# Tuning a nanobody against a TlpA family reductase

The nanobody covers a surface made largely of loops, where an exposed tryptophan and several aliphatic side chains lie among charged residues. That surface belongs to a TlpA family protein disulfide reductase from Rhodoplanes.

Target: MLLAALTAPGGAVARETETRLLPWSGGTPPGVALDTLAGDRIDLASLHGRPVLLHFFATWCEPCRDELSGLRDFALRNDHLTVLAVDVGEVDLRVRRFVTAIGWTAPVLLDRDRAVARGFGVAALPTTIALDAALRPRLVAEGDLDWRDPVVTEPIVALATKTPDRRTPACNDATC

Starting nanobody: EVQLVESGGGLVQAGGSLRLSCVASGIDLRKSQMAWYRQPPGNERDWVATISANFRSYADSVKGRFTVSRDNAKNTLYLQMNSLEPEDTATYYCWDFVNDIWGQGTLVTVSS

The two are predicted to dock like this:
């Protein structure tokens, strides 16, 4: 009985990249002040004090659809994080239909002219950028993430690091 | 400077095939997210297919017939179009997400 070596014919499935959560290595990020789909406006600078996830997406991005469901569930379990979905370059009605179909409940920011995505160096969708409580970018992923995977979630949850606050409140002149 | 140049359009009979090319300059295709759009005569541009480092997506109307691919050594994006139908008649454009830059387009005419 001859042992035949199994060789794959041409056409092996090639994965061009594996999505990884990496340390931020980009430049100074832009300011972010964008209209939301709900009709108000969010200025990122006003959200200091908690880590922020900026999740860049578009409705033509098939993997964004599945990732947004997982990210929604993650956000619901982690209310000490601020999660902002940022739509890149689309009209409001298209975005509203898309996020409603997913059941998305966190804010949706509208980067209509793409300036915010450009300023963060977003080169592909989806992209997630995690900011610490001082709003410094710390982590980035280009591609979809599994929001149930501790390799993804633990470094992001850990961004909620703060100086230990003694349970005796720090006194200032007027409040002891 | 980013430039995109499409080629490979022409006249083809229904059921035939064409391969479109988009030669890119000023970007690294390994890291880029790019798409093909088409504009039928008298209509708006419609999304056709997207290629990224870790996924490829297709409009429902072309799934199973069209394949997007790239050759990083030639910095060229391809659209393989099989089983062409008269409804595929359009000017086809490549588009680069990060720079929001379009090529000039290449005309595809599918005769019945």

All structures and binding effects here are a prediction model's presumably reasonable guesses, not measurements. Numbering runs sequentially along each chain, without an antibody scheme. Each candidate mutates the incumbent, the best binder so far.

## K31R+Q33I+F55Y+V98F

In CDR1, Lys31 grazes target Ala123, while Gln33 meets target Trp60 and Ala124 and hydrogen-bonds to Leu125's backbone. Phe55 (CDR2) rests on target Pro63, and Val98 (CDR3) on Ala123. What do these four mutations do to binding?

They enhance predicted binding and are carried forward. The pose shifts, and Arg31 bonds to target Gly121's backbone and forms a salt bridge with Glu142. Ile33 packs against target Trp60, Ala124 and Leu125, while Tyr55 keeps Pro63. Phe98 spreads over target Val88, Ala117 and Val122 through Leu125, its backbone bonding to Arg118. Binder Trp95 and Phe97 lose some packing. Hydrophobic burial and charge pairing probably help, though no single mutation can be credited.

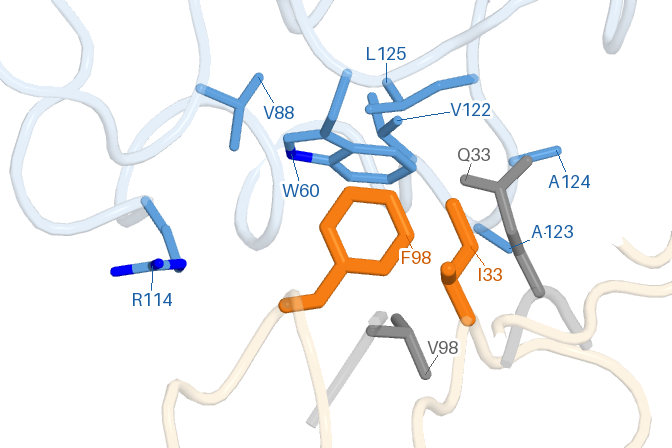
V98F and Q33I near target Trp60, Val88 and Leu125, with old side chains gray, new ones orange and target residues blue. Only one of the repeated predictions is pictured each time, with dashes for its possible hydrogen bonds; the description keeps to bonds found in a majority of the models.

## S32A

Ser32 in CDR1 only brushes target Ala123. Would this candidate bind more weakly than the incumbent, or more strongly?

More weakly, the model predicts. Ala32 makes the same light contact, so the contacts leave the loss unexplained.

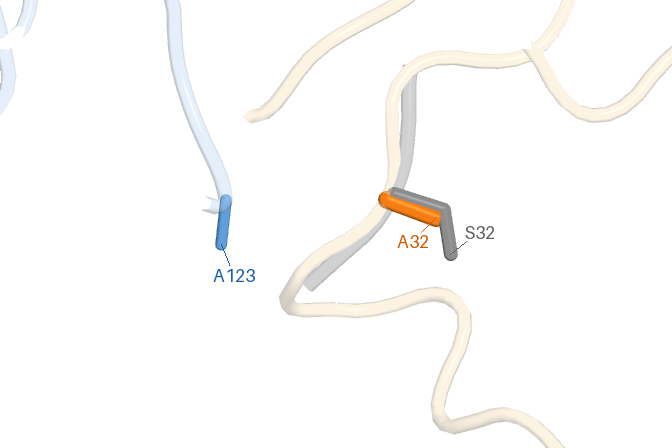
S32A beside target Ala123.

## A53R

Ala53 in CDR2 has no stable target partner. True or false: A53R weakens binding?

True, as modelled. Arg53 reaches target Ala124 and pairs with Glu142, but binder Phe98 loses target Val88. The new salt bridge may not repay that lost packing.

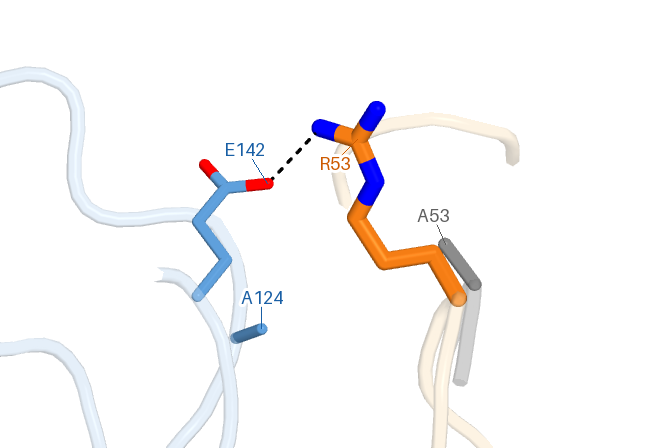
A53R with target Ala124 and Glu142.

## S57D

Ser57 in CDR2 skims target Glu62. Is the effect of S57D on affinity positive, negative or null?

Strongly negative in the prediction, which finds no reliable pose. Repulsion between neighboring carboxylates is a plausible cause.

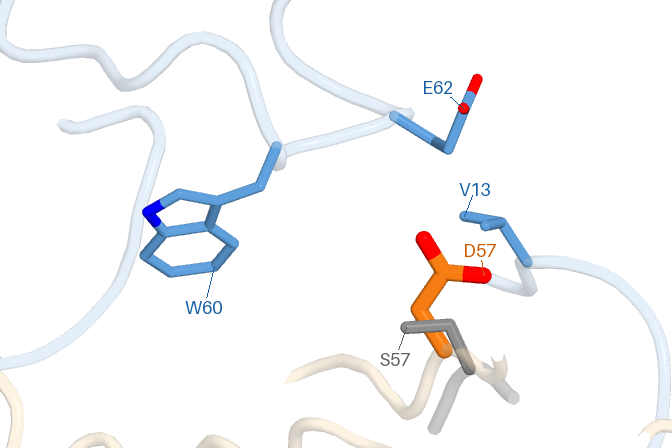
S57D near target Val13, Trp60 and Glu62.

## F97Q

Phe97 in CDR3 lies against target Trp60, Val88 and Leu125, its backbone bonding to Arg114. What does glutamine here do to binding?

It severely impairs predicted binding, leaving the placement uncertain. A polar amide is probably a poor substitute for a ring among hydrophobic neighbors.

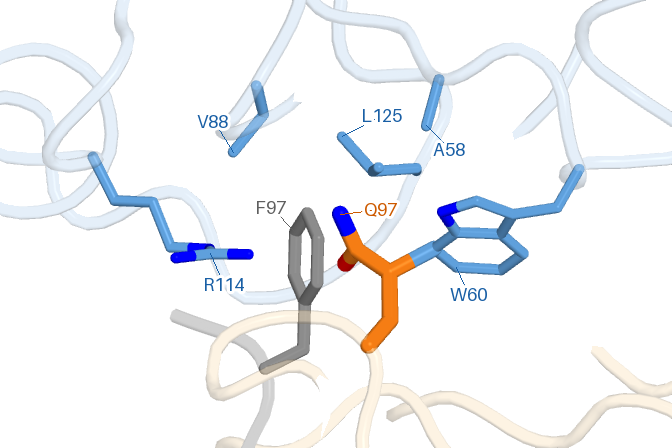
F97Q amid target Trp60, Val88 and Leu125.

## F97W

The same Phe97, against target Trp60, Val88 and Leu125, now becomes a larger aromatic. Would binding be weaker or stronger?

Much weaker, by prediction, with no dependable pose. Taken with the glutamine result, this suggests that phenylalanine's shape matters alongside its hydrophobicity.

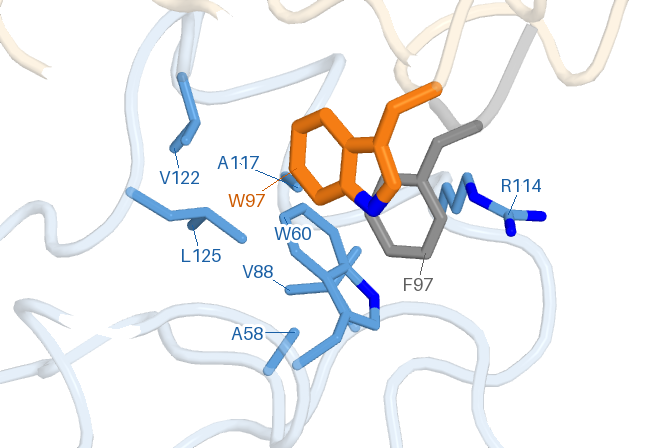
F97W amid target Trp60, Val88 and Leu125.

## S52N

Ser52 in CDR2 makes no lasting target contact. True or false: S52N makes a weaker binder?

False: predicted binding becomes much stronger, and this candidate becomes the incumbent. Asn52 hydrogen-bonds to target Leu125's backbone, and binder Tyr55 gains a hydrogen bond to target Asp144. The longer amide apparently spans a gap that serine cannot.

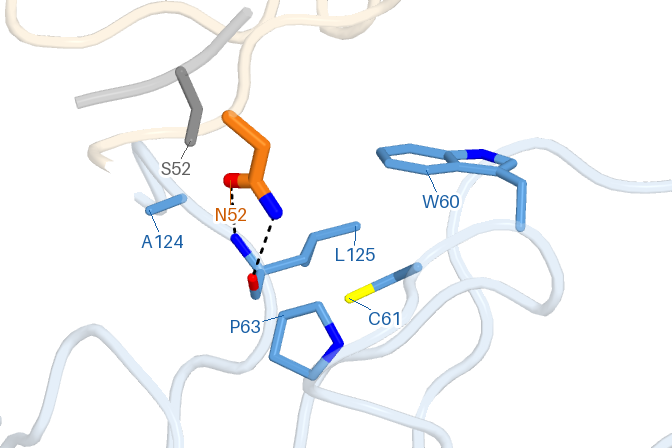
S52N near target Trp60, Ala124 and Leu125.

## R31K+I33W+F98D+D100E

Arg31 pairs with target Glu142, Ile33 and Phe98 cover the hydrophobic patch, and Asp100 in CDR3 forms a salt bridge with target Arg114. Is the combined effect positive, negative or null?

The computed effect is sharply negative, and no trustworthy pose emerges. Burying aspartate or crowding in tryptophan could be responsible, but neither is isolated.

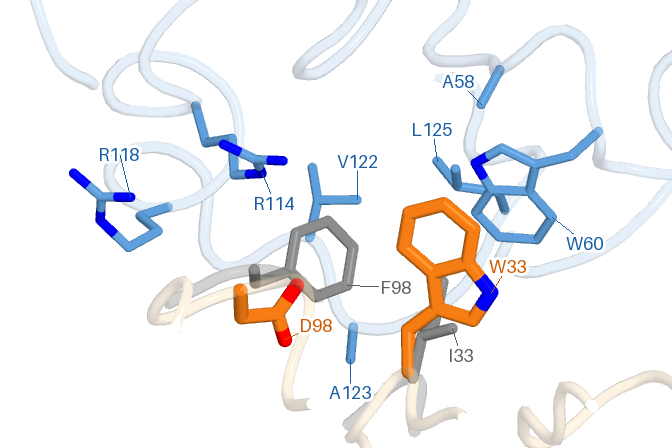
F98D and I33W laid onto the earlier pose, near target Trp60, Val122 and Leu125.

## N99Y

Asn99 in CDR3 scarcely reaches target Arg118. What does tyrosine here do to binding?

It leaves predicted binding about unchanged, so the incumbent stays. In a shifted pose, Tyr99 leans on target Arg118 while binder Phe98 loses target Leu125. Gain and loss may cancel.

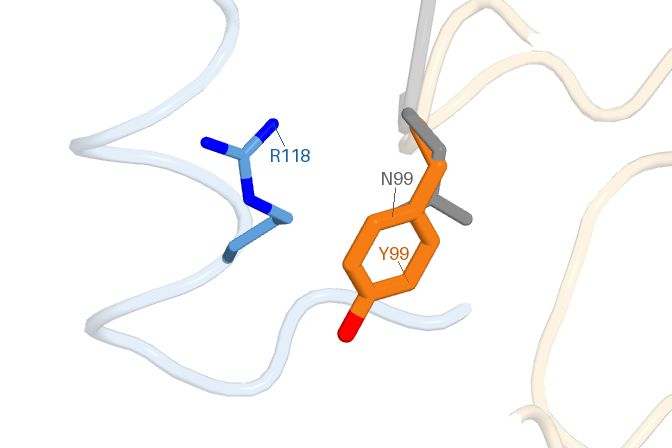
N99Y beside target Arg118.

## S32G+T50K+F97W+F98T

Ser32 brushes target Ala123, Thr50 in CDR2 rests on target Trp60, and both CDR3 phenylalanines cover the hydrophobic patch. Would this candidate bind more weakly or more strongly?

Far more weakly, as computed. The binder shifts, with Lys50 bonding to target Trp60's backbone and Asn54 to those of target Glu16 and Thr17. Trp97 keeps the old ring's contacts, but Thr98 packs only against target Arg118, and Arg31 loses its bond to target Gly121. The added hydrogen bonds seemingly cannot replace hydrophobic coverage.

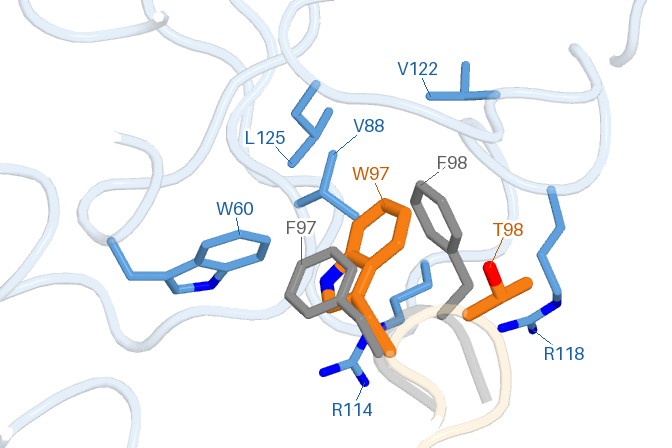
F98T and F97W near target Trp60 and Arg118, with the old binder laid onto the new pose.

## R31E+T50I+N54L+F98V

Arg31, Thr50 and Asn54 engage target Glu142, Trp60 and Thr17 respectively, while Phe98 covers the patch around target Val122. True or false: these mutations weaken binding?

True: predicted binding falls steeply, without a settled pose. Charge reversal, a lost hydrogen bond and reduced packing could all contribute.

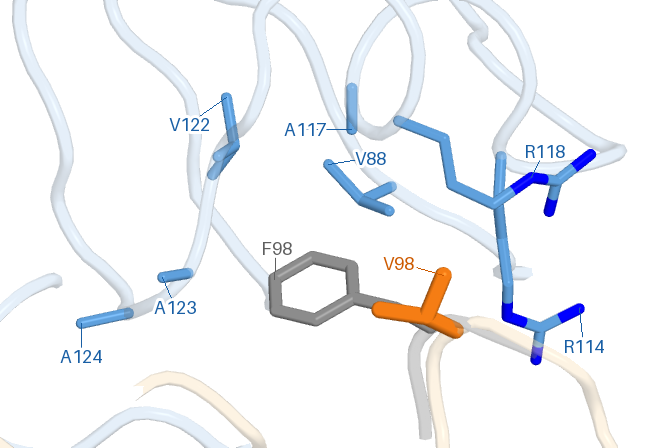
F98V laid onto the earlier pose, near target Val88, Ala117 and Val122.

## D100W

Asp100 lies against target Arg114 and pairs with its charge. Is tryptophan's effect on affinity positive, negative or null?

Heavily negative, according to the model, which cannot place the binder reliably. Trading a salt bridge for uncharged bulk is the likely cost.

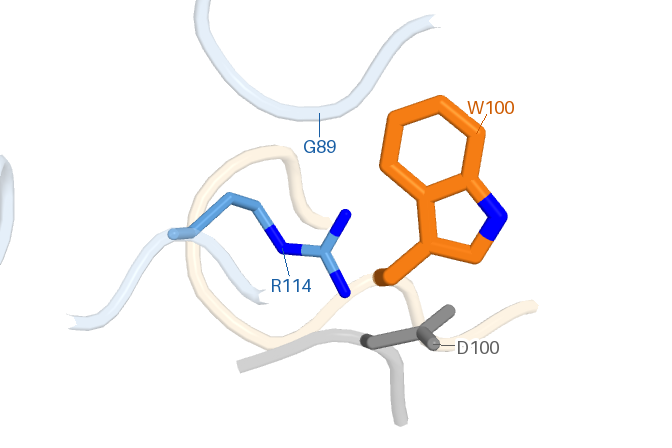
D100W beside target Gly89 and Arg114.

## R31E

Arg31 contacts target Gly121, Ala123 and Glu142. What does reversing its charge, alone, do to binding?

It greatly impairs predicted binding, and the pose becomes uncertain. Glutamate cannot donate arginine's hydrogen bond and probably repels target Glu142.

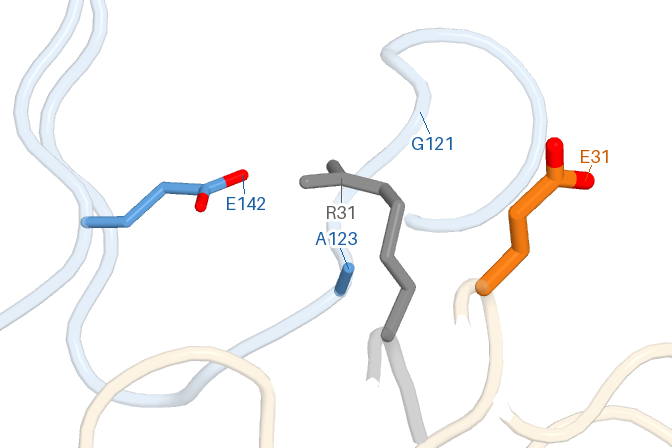
R31E with target Gly121, Ala123 and Glu142.

## F98G

Phe98 touches target Val88, Ala117, Val122, Ala123 and Leu125. Would glycine make binding weaker or stronger?

Much weaker, the model suggests, with no convincing pose. Removing the ring presumably uncovers the patch and loosens CDR3, consistent with the poor showing of every combination that replaces it.

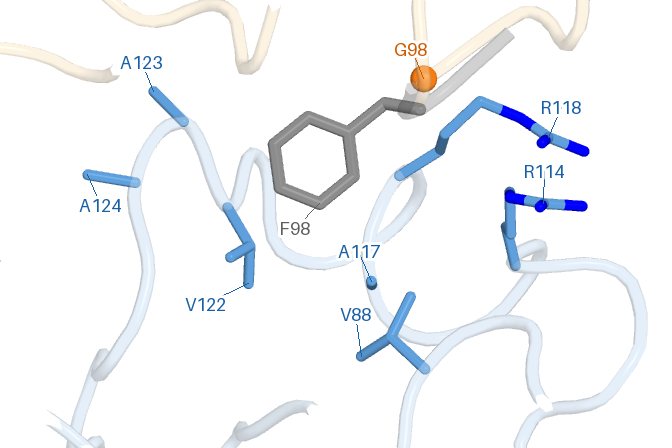
F98G laid onto the earlier pose, near target Val88, Ala117 and Val122.

## N99Q

Asn99 has only glancing contact with target Arg118. True or false: lengthening it to glutamine weakens binding?

False: predicted binding barely shifts, and the incumbent remains. Gln99 touches that arginine just as lightly, suggesting that this position contributes little.

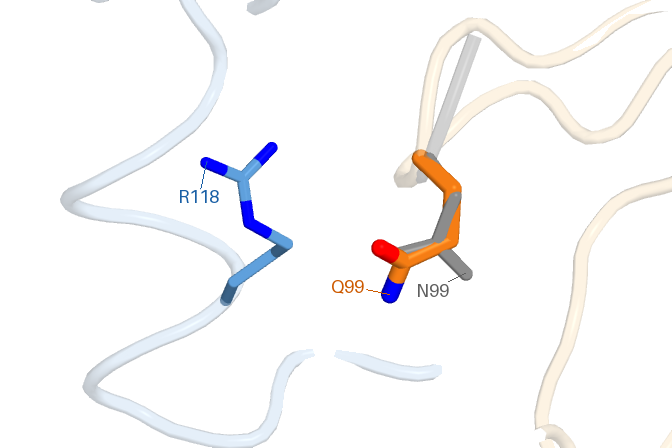
N99Q beside target Arg118.

## R31M+T50R+Y55R+F98H

Arg31 pairs with target Glu142, Thr50 meets target Trp60, Tyr55 engages target Pro63 and Asp144, and Phe98 covers the hydrophobic patch. Is the joint effect positive, negative or null?

Strongly negative, as modelled. Arg50 keeps target Trp60 and Arg55 forms a salt bridge with target Asp144, but Met31 and His98 merely graze the surface. Losing two anchors probably outweighs the new charge pair.

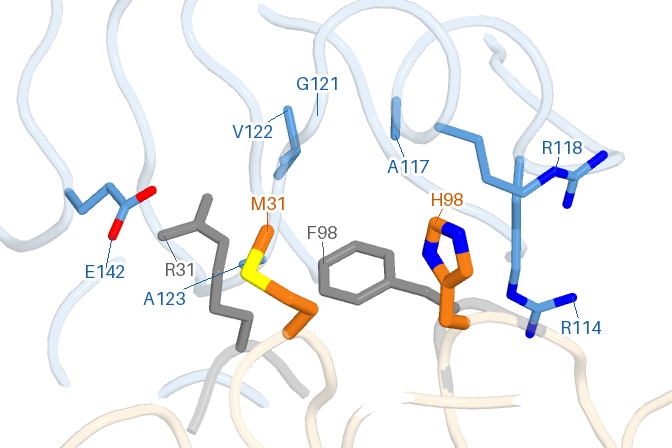
F98H and R31M near target Arg118, Val122, Ala123 and Glu142.

## N54T

Asn54 in CDR2 hydrogen-bonds to target Thr17. What does threonine here do to binding?

It sharply impairs predicted binding, leaving no clear pose. The shorter, branched side chain may miss that bond or distort the loop.

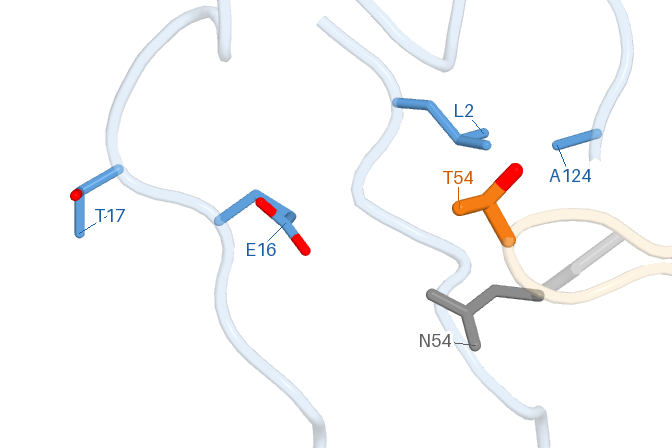
N54T near target Glu16 and Thr17.

## S32P+N52R+N99L+D100Y

Ser32 and Asn99 brush target Ala123 and Arg118, while Asn52 and Asp100 bond to target Leu125 and Arg114. Would this candidate bind more weakly or more strongly?

Far more weakly, by prediction, and its placement is unresolved. Replacing two polar anchors is a plausible cause, though proline could also strain CDR1.

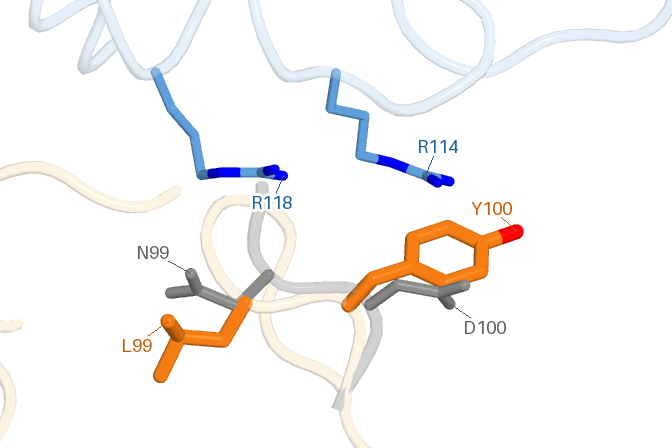
D100Y and N99L laid onto the earlier pose, beside target Arg114 and Arg118.

## What this target wants

The best design carries K31R+Q33I+S52N+F55Y+V98F and is predicted to bind far better than the start, through a confidently modelled interface.

Final nanobody: EVQLVESGGGLVQAGGSLRLSCVASGIDLRRSIMAWYRQPPGNERDWVATINANYRSYADSVKGRFTVSRDNAKNTLYLQMNSLEPEDTATYYCWDFFNDIWGQGTLVTVSS

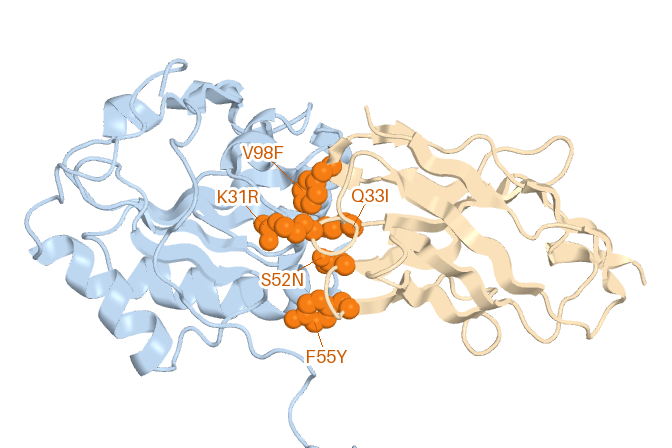
The final complex, with the target pale blue, the binder pale orange and side chains that differ from the start as orange spheres.

The predictions favor a hydrophobic center: phenylalanines at binder positions 97 and 98, supported by Ile33 and Thr50, covering target Trp60, Val88 and the loop from Val122 to Leu125.

Around it, they favor matched charges, with binder Arg31 facing target Glu142 and binder Asp100 facing target Arg114. CDR2 supplies hydrogen bonds from Asn52, Asn54 and Tyr55 to the target's Leu125 backbone, Thr17 and Asp144 respectively. Binder position 99 tolerates tyrosine or glutamine without gain.

They disfavor replacing either phenylalanine, placing acids at binder positions 31 or 57, and adding salt bridges at the expense of central packing. Even modest mutations such as S32A and N54T carry a predicted cost.